Q: What is the target?

A: It is an excisionase family DNA binding protein from Acidobacteriaceae, or possibly one domain of it.

Q: Here is the target sequence: MNLSEREAFVTAQEAAAFLRCSPITVKRLAREGKIPAHFITNGVRKRWRFLISELADRMQAEVSLKASSAPLTQGGSGK

And here is the starting design, an 88-residue minibinder: HSEEELKEILEIANIVKRLVREREGLKEAGEKIAEQLVKELLGIYAAGVIVPRIIVRFEVRGKNYTVKIRRVLENGEPRWVLEEYSVQ

Structure prediction before any mutation:
């Protein structure tokens, strides 16, 4: 990602909407170090902040579709 | 599963189906792969795993596909788009 175009931080609620989970889950994963997370503080409370691009780069699932070992006995025709 | 979850699952699967049809001309293969992907995505959503990016790997006609599909916000609304793919 080119950072010349500045990306805004989002809250845990916004990150949760993007990830389709609860804000409680987002905060737990952040605290456990399982998702890229940032926080800000003014000495009173820690507040989580996230970058959507970092979440998308780090949070992915791989799905390997097990072929039926579909035998392809002809070229060019669909099976 | 909510109606919106199913709609997104089908949106993702349709991207892969269309890619296979356009690339290989194989309507039936695309449909079979999409059906398998729907089943896998239903399982992912049921397990509570939330991911904004799906990498799908499969083989068609001896070619190995890797297809990357990404959730984006388009005008504030979430959509799934084809990010890139490779064939070997």
């Amino acid at each position: 990602m080119n950072l010349s175009e500045r990306e805004a931080f989002v809250t845990a609620q916004e990150a949760a909407a993007f990830l389709r989970c609860s804000p409680i889950t987002v905060k737990r994963l952040a605290r456990e170090g399982k998702i890229p997370a940032h926080f800000i503080t003014n000495g009173v409370r820690k507040r989580w902040r996230f970058l959507i691009s970092e979440l998308a780069d780090r949070m992915q699932a791989e799905v390997s579709l097990k072929a039926s070992s579909a035998p392809l006995t002809q070229g060019g025709s669909g099976k | 599963h909510s109606e919106e979850e199913l709609k997104e699952i089908l949106e993702i699967a349709n991207i892969v189906k269309r890619l296979v049809r356009e690339r290989e001309g194989l309507k039936e293969a695309g449909e079979k792969i999409a059906e398998q992907l729907v089943k896998e995505l239903l399982g992912i959503y049921a397990a509570g795993v939330i991911v904004p990016r799906i990498i799908v790997r499969f083989e068609v006609r001896g070619k190995n596909y890797t297809v990357k599909i990404r959730r984006v916000l388009e005008n504030g609304e979430p959509r799934w788009v084809l990010e890139e793919y490779s064939v070997q």

Which part of the target are we looking at?

A: The site draws mainly on two stretches of the target, around residues 10 to 21 and 52 to 71, both mixing hydrophobic and charged side chains. All structures and changes in binding discussed here are computed, and no measurement confirms them.

Q: The starting design has no reliable placement on the target, so I have no contacts to go on. If I introduce V60F in the binder's first strand, does predicted binding go down?

A: No, it is predicted to hold steady. The larger aromatic side chain leaves the placement just as uncertain, and the starting design remains the current lead.

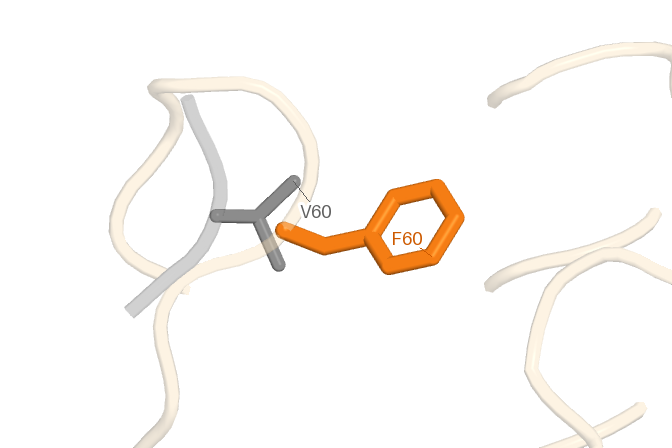
V60F is shown with the old side chain gray and the new one orange; target residues are blue in close-ups, but none is near enough to appear here. Throughout, dashed lines are the polar contacts of just the one model drawn; a bond that most other predictions lack is treated as absent in the text.

Q: Suppose someone swaps in I55F on the same strand, again with no contacts to assign to the old residue. Would that be an upgrade?

A: No, the prediction is more of a wash. Added hydrophobic bulk does not settle the binder onto the target here either, and the mutation is dropped.

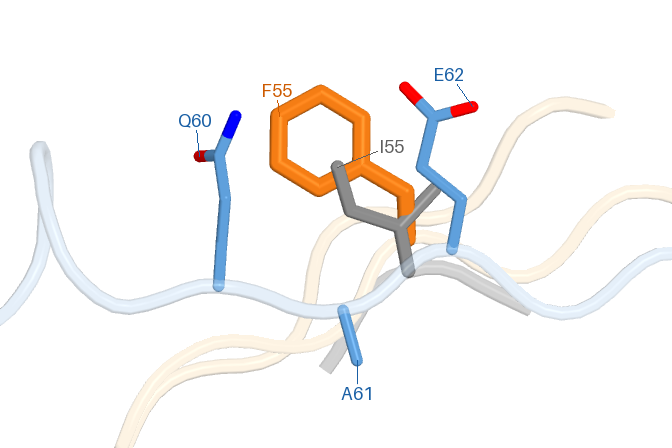
I55F is shown with target Q60, A61 and E62.

Q: Binder E5, in the first helix, has no dependable partner either. Would you expect E5Q to help this binder engage the target?

A: No, modelled engagement seems unaffected. Removing the negative charge leaves the complex unresolved, so E5 stays.

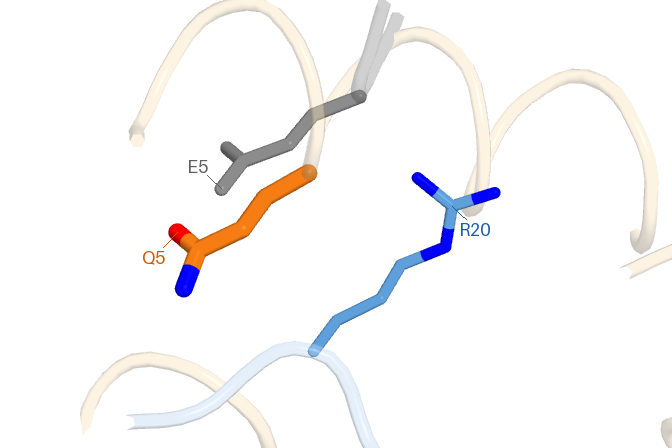
E5Q is shown with target R20.

Q: I'm planning to introduce K32Q in the binder's second helix, where the lysine's contacts are also unknown. What happens to binding?

A: Predicted binding stays put. The glutamine grazes target L72, apparently too lightly to matter, and is not kept.

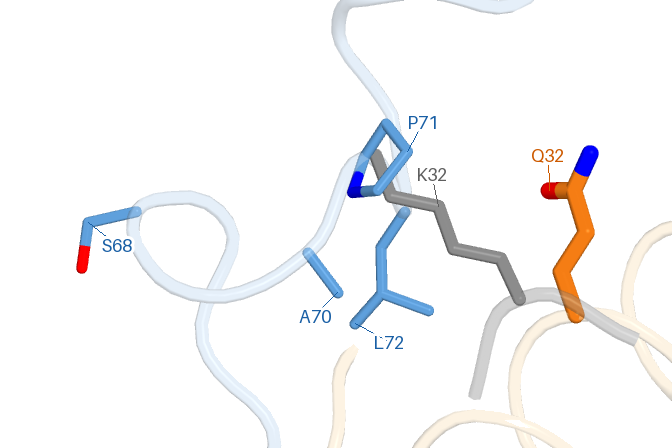
K32Q is shown with target S68, A70, P71 and L72.

Q: Binder G62 sits in a loop, with no established contact. Would G62P be a gain or a loss for binding?

A: Neither one, as computed. Proline restricts a backbone that glycine leaves flexible, but no trustworthy arrangement emerges. The starting design is still the current lead.

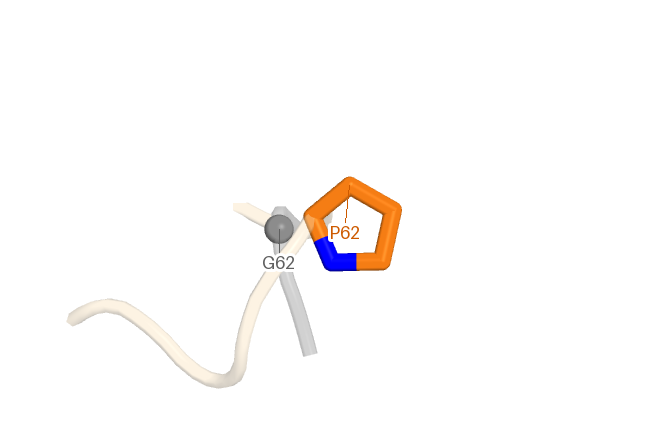
G62P is shown with the old binder laid onto the new pose and no target residue near enough to draw.

Q: Binder R71, in the second strand, also lacks a defined partner. If I introduce R71K, does binding go down?

A: No, it is predicted to go up, and this mutant becomes the current lead. The binder now has a credible placement, with K71 resting against target F18 and hydrogen bonding to its backbone. Both side chains are positive, so the difference probably lies in shape. Lysine's smaller tip may fit this spot better, despite the like charge of target R20 nearby.

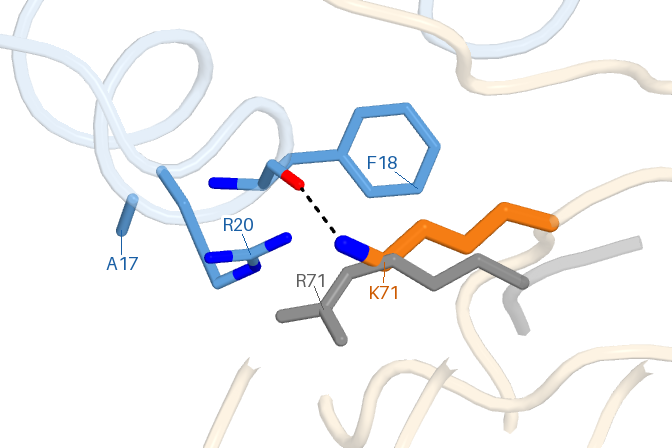
R71K is shown with target A17, F18 and R20.

Q: In that lead, binder Q36 in the second helix touches target L65 and hydrogen bonds to the backbone of target K66. Binder P78, in the third strand, has no consistent contact. Would Q36D/P78F be an upgrade?

A: Yes, a predicted upgrade, and both mutations are carried forward. Binder D36 still touches target L65 but loses the hydrogen bond, while binder F78 lies against target A17 and F18. The ring plausibly adds useful hydrophobic burial, though neither mutation can be credited alone.

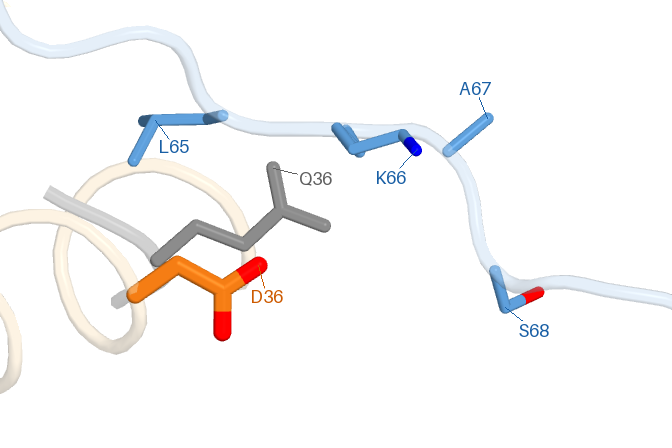
Q36D is shown with target L65, K66, A67 and S68.

Q: Binder L37, also in the second helix, leans on target V63. Would you expect L37I to help engagement?

A: No, engagement seems unaffected in the prediction, so L37 stays. The isoleucine only brushes target L65, and binder V56 loses its contact with that same residue. The packing looks thinner, so the contacts do not explain the even result.

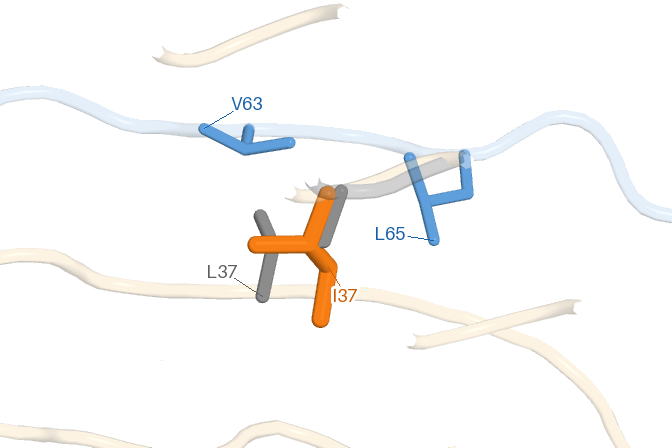
L37I is shown with target V63 and L65.

Q: Binder I55 pairs its backbone with target A61 and V63 and touches target E62, while binder R61, in a loop, has no regular partner. I'm planning I55V/R61K. What happens to binding?

A: Predicted binding decreases, and the current lead stands. Binder V55 keeps the same backbone bonds and packing partner, and K61 finds no lasting contact. That leaves the decline unexplained, and either mutation could be responsible.

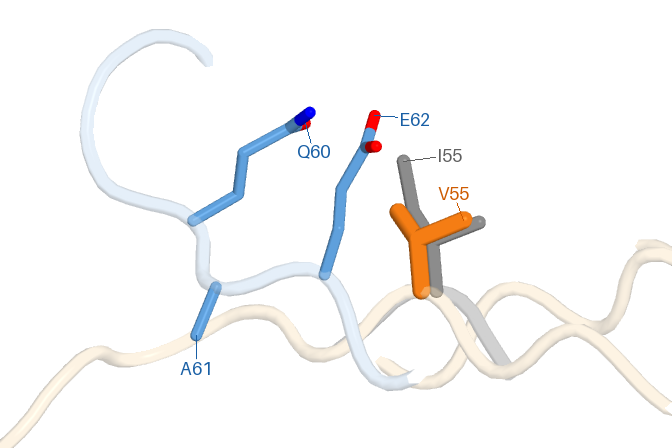
I55V is shown with target Q60, A61 and E62.

Q: Binder K71 holds target F18 through packing and a hydrogen bond to its backbone, close to target R20. Would K71A be a gain or a loss?

A: A large predicted loss, so K71 stays. The binder no longer has a reliable placement. Alanine removes the like charge, but it has neither lysine's reach nor a side-chain hydrogen bond donor, and those probably matter more.

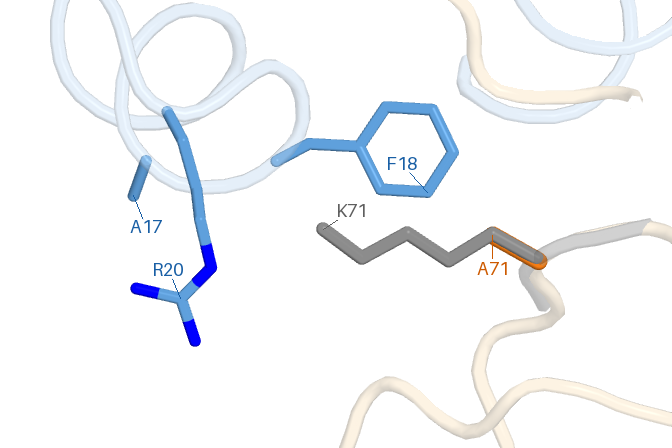
K71A is shown laid onto the earlier design's pose, with target A17, F18 and R20.

Q: Binder K71 and F78 both touch target F18, and F78 also covers target A17. If I introduce K71P/F78P, does binding go down?

A: Yes, it drops steeply in the prediction, and the mutant is set aside. No convincing complex remains. Two side chains serving the same patch are gone, and proline, lacking a backbone NH, may also disturb both strands. The share due to each mutation is unknown.

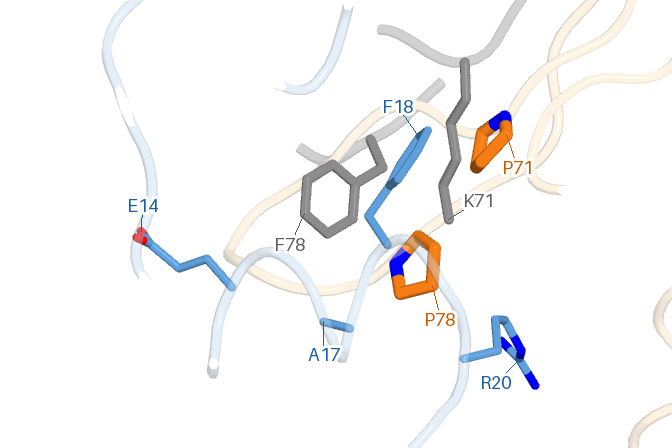
K71P/F78P is shown with target E14, A17, F18 and R20.

Q: Binder R70, in the second strand, forms a salt bridge with target D57. Suppose someone swaps in R70Q. Would that be an upgrade?

A: No, a major computed downgrade, so R70 is retained. The binder's position becomes uncertain. Glutamine can hydrogen bond but cannot balance the aspartate's charge, which suggests that the salt bridge helps anchor the complex.

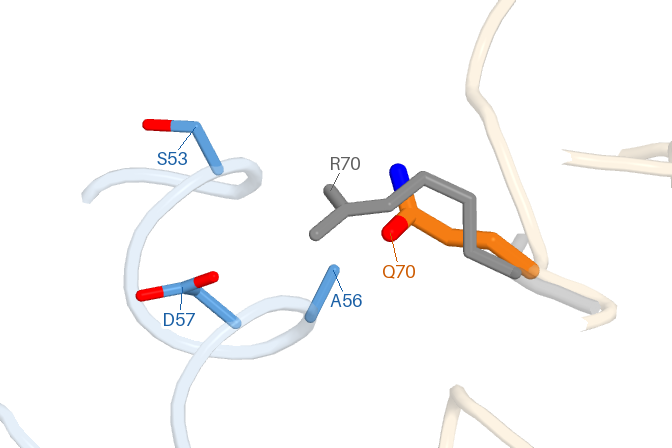
R70Q is shown with target S53, A56 and D57.

Q: Binder E8, in the first helix, lies along target R20 and forms a salt bridge with it. Would you expect E8D to help?

A: No, it is expected to hinder engagement, and E8 stays. Aspartate preserves the salt bridge but loses the packing. Charge alone seems insufficient here: glutamate's extra methylene probably lets it rest against the arginine as well.

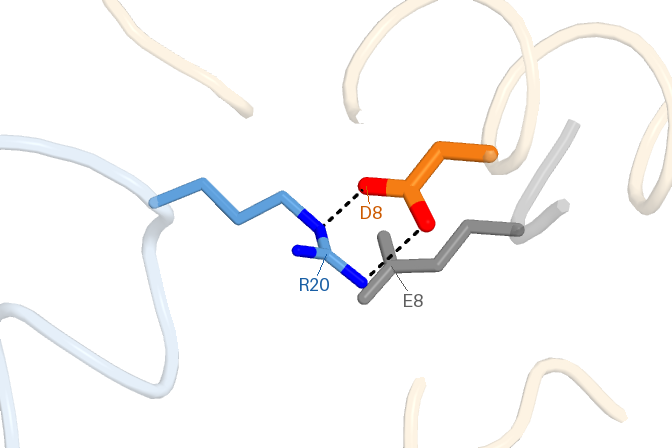
E8D is shown with target R20.

Q: Binder E4 in the first helix just skims target R20, and binder V56 in the first strand sits against target L65. I'm planning E4R/V56T. What happens to binding?

A: Modelled binding decreases sharply, and neither mutation is kept. There is no dependable arrangement to inspect. The new arginine might repel target R20, and threonine puts a hydroxyl into a hydrophobic contact, but this mutant cannot separate those effects.

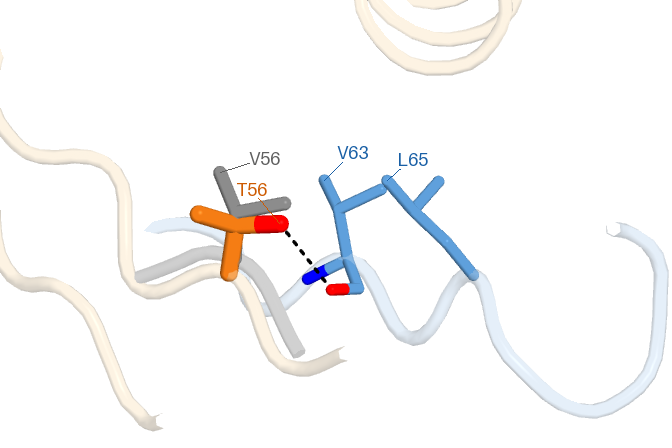
V56T is shown with target V63 and L65.

Q: Staying with that valine beside target L65, would V56N alone be a gain or a loss?

A: A heavy predicted loss, leaving the current lead unchanged. This single mutation is enough to unsettle the placement. Asparagine is polar and less suited to strands than valine. Since the L37I mutant loses this valine's target contact at no evident cost, the harm may extend to the binder's own strand or local packing.

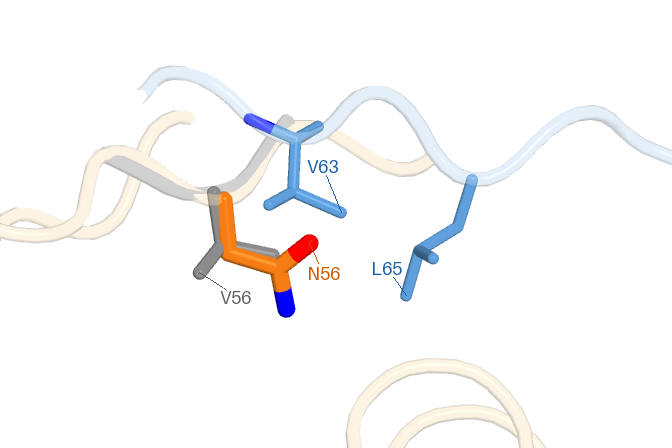
V56N is shown laid onto the earlier design's pose, with target V63 and L65.

Q: Binder I33, in the second helix, makes only glancing contact with target L65. If I introduce I33Y, does binding go down?

A: No, computed binding goes up, and this becomes the current lead. Tyrosine makes fuller contact with target L65. Its longer, broader side chain probably spans a gap that isoleucine leaves open, burying more of the leucine.

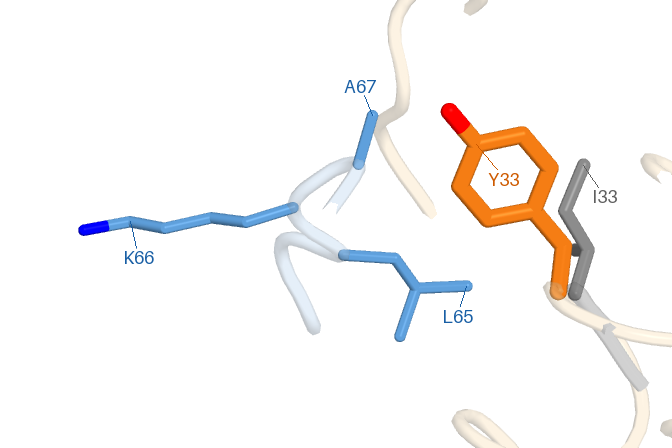
I33Y is shown with target L65, K66 and A67.

Q: Binder K71 still touches target F18 and hydrogen bonds to its backbone. Suppose someone restores arginine with K71R. Would that be an upgrade?

A: No, a large predicted downgrade, so lysine stays. Arginine keeps both interactions but brings its charge close to target R20, which lysine avoids in this lead. Repulsion may contribute, yet earlier leads tolerate lysine near that same charge. Arginine's bulkier tip may fit less well, though the contacts do not fully explain so large a drop.

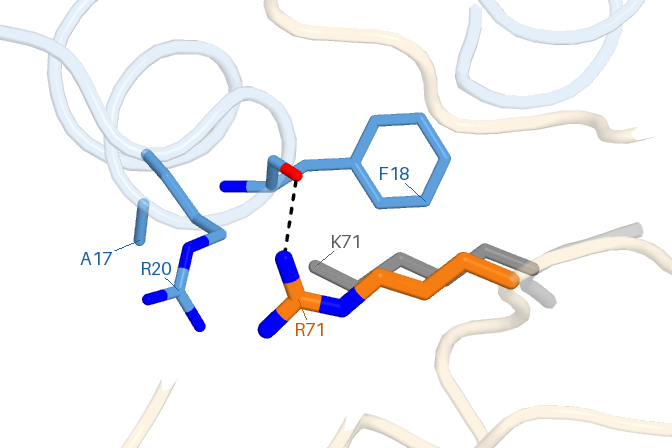
K71R is shown with target A17, F18 and R20.

Q: Binder P52, in the loop before the first strand, nestles against target F18, L19, A56 and M59. Would P52A be a gain or a loss?

A: A predicted gain, making this the current lead. Alanine keeps the packing against target F18 and A56, and binder A52 and R53 both gain backbone hydrogen bonds to target M59. Position 52 gives up packing against target L19 and M59, and binder V51 loses target Q60 and A61. Replacing proline frees a backbone NH and relaxes the loop, which probably extends the strand pairing enough to outweigh those losses.

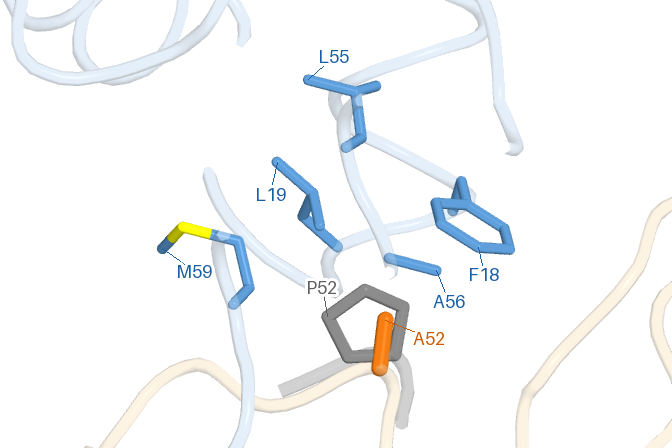
P52A is shown with target F18, L19, L55, A56 and M59.

Q: Which design comes out best overall?

A: The one carrying I33Y/Q36D/P52A/R71K/P78F. It is predicted to bind far better than the start, with a confidently modelled interface. Its sequence is: HSEEELKEILEIANIVKRLVREREGLKEAGEKYAEDLVKELLGIYAAGVIVARIIVRFEVRGKNYTVKIRKVLENGEFRWVLEEYSVQ

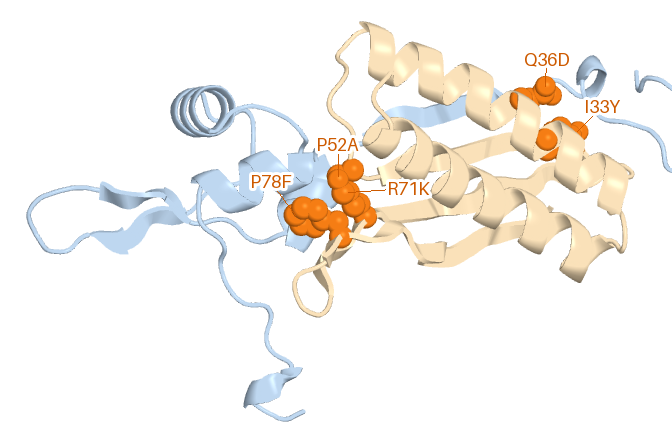
The whole final complex is shown with the target pale blue, the binder pale orange and the side chains that differ from the start as orange spheres.

Q: So what does this target want from a binder?

A: The predictions favor backbone pairing, with binder A52, R53, I55 and R57 running along target M59, A61, V63 and L65. At the start of that stretch, small alanine is preferred over proline.

They also favor hydrophobic cover on two patches. Binder Y33, L37, V56 and F58 surround target L65, with an aromatic preferred at 33, a nonpolar strand former at 56, and either leucine or isoleucine accepted at 37. Binder A52, K71 and F78 meet target F18. Lysine is the best residue tried at 71, while the support for phenylalanine at 78 comes only from double mutants.

Opposite charges complete the modelled interface: binder R70 with target D57, binder R57 with target E62, and binder E5 and E8 with target R20. On the binder, the predictions argue against neutralizing R70, shortening E8, making V56 polar, replacing K71 with alanine or arginine, or putting prolines at 71 and 78 together.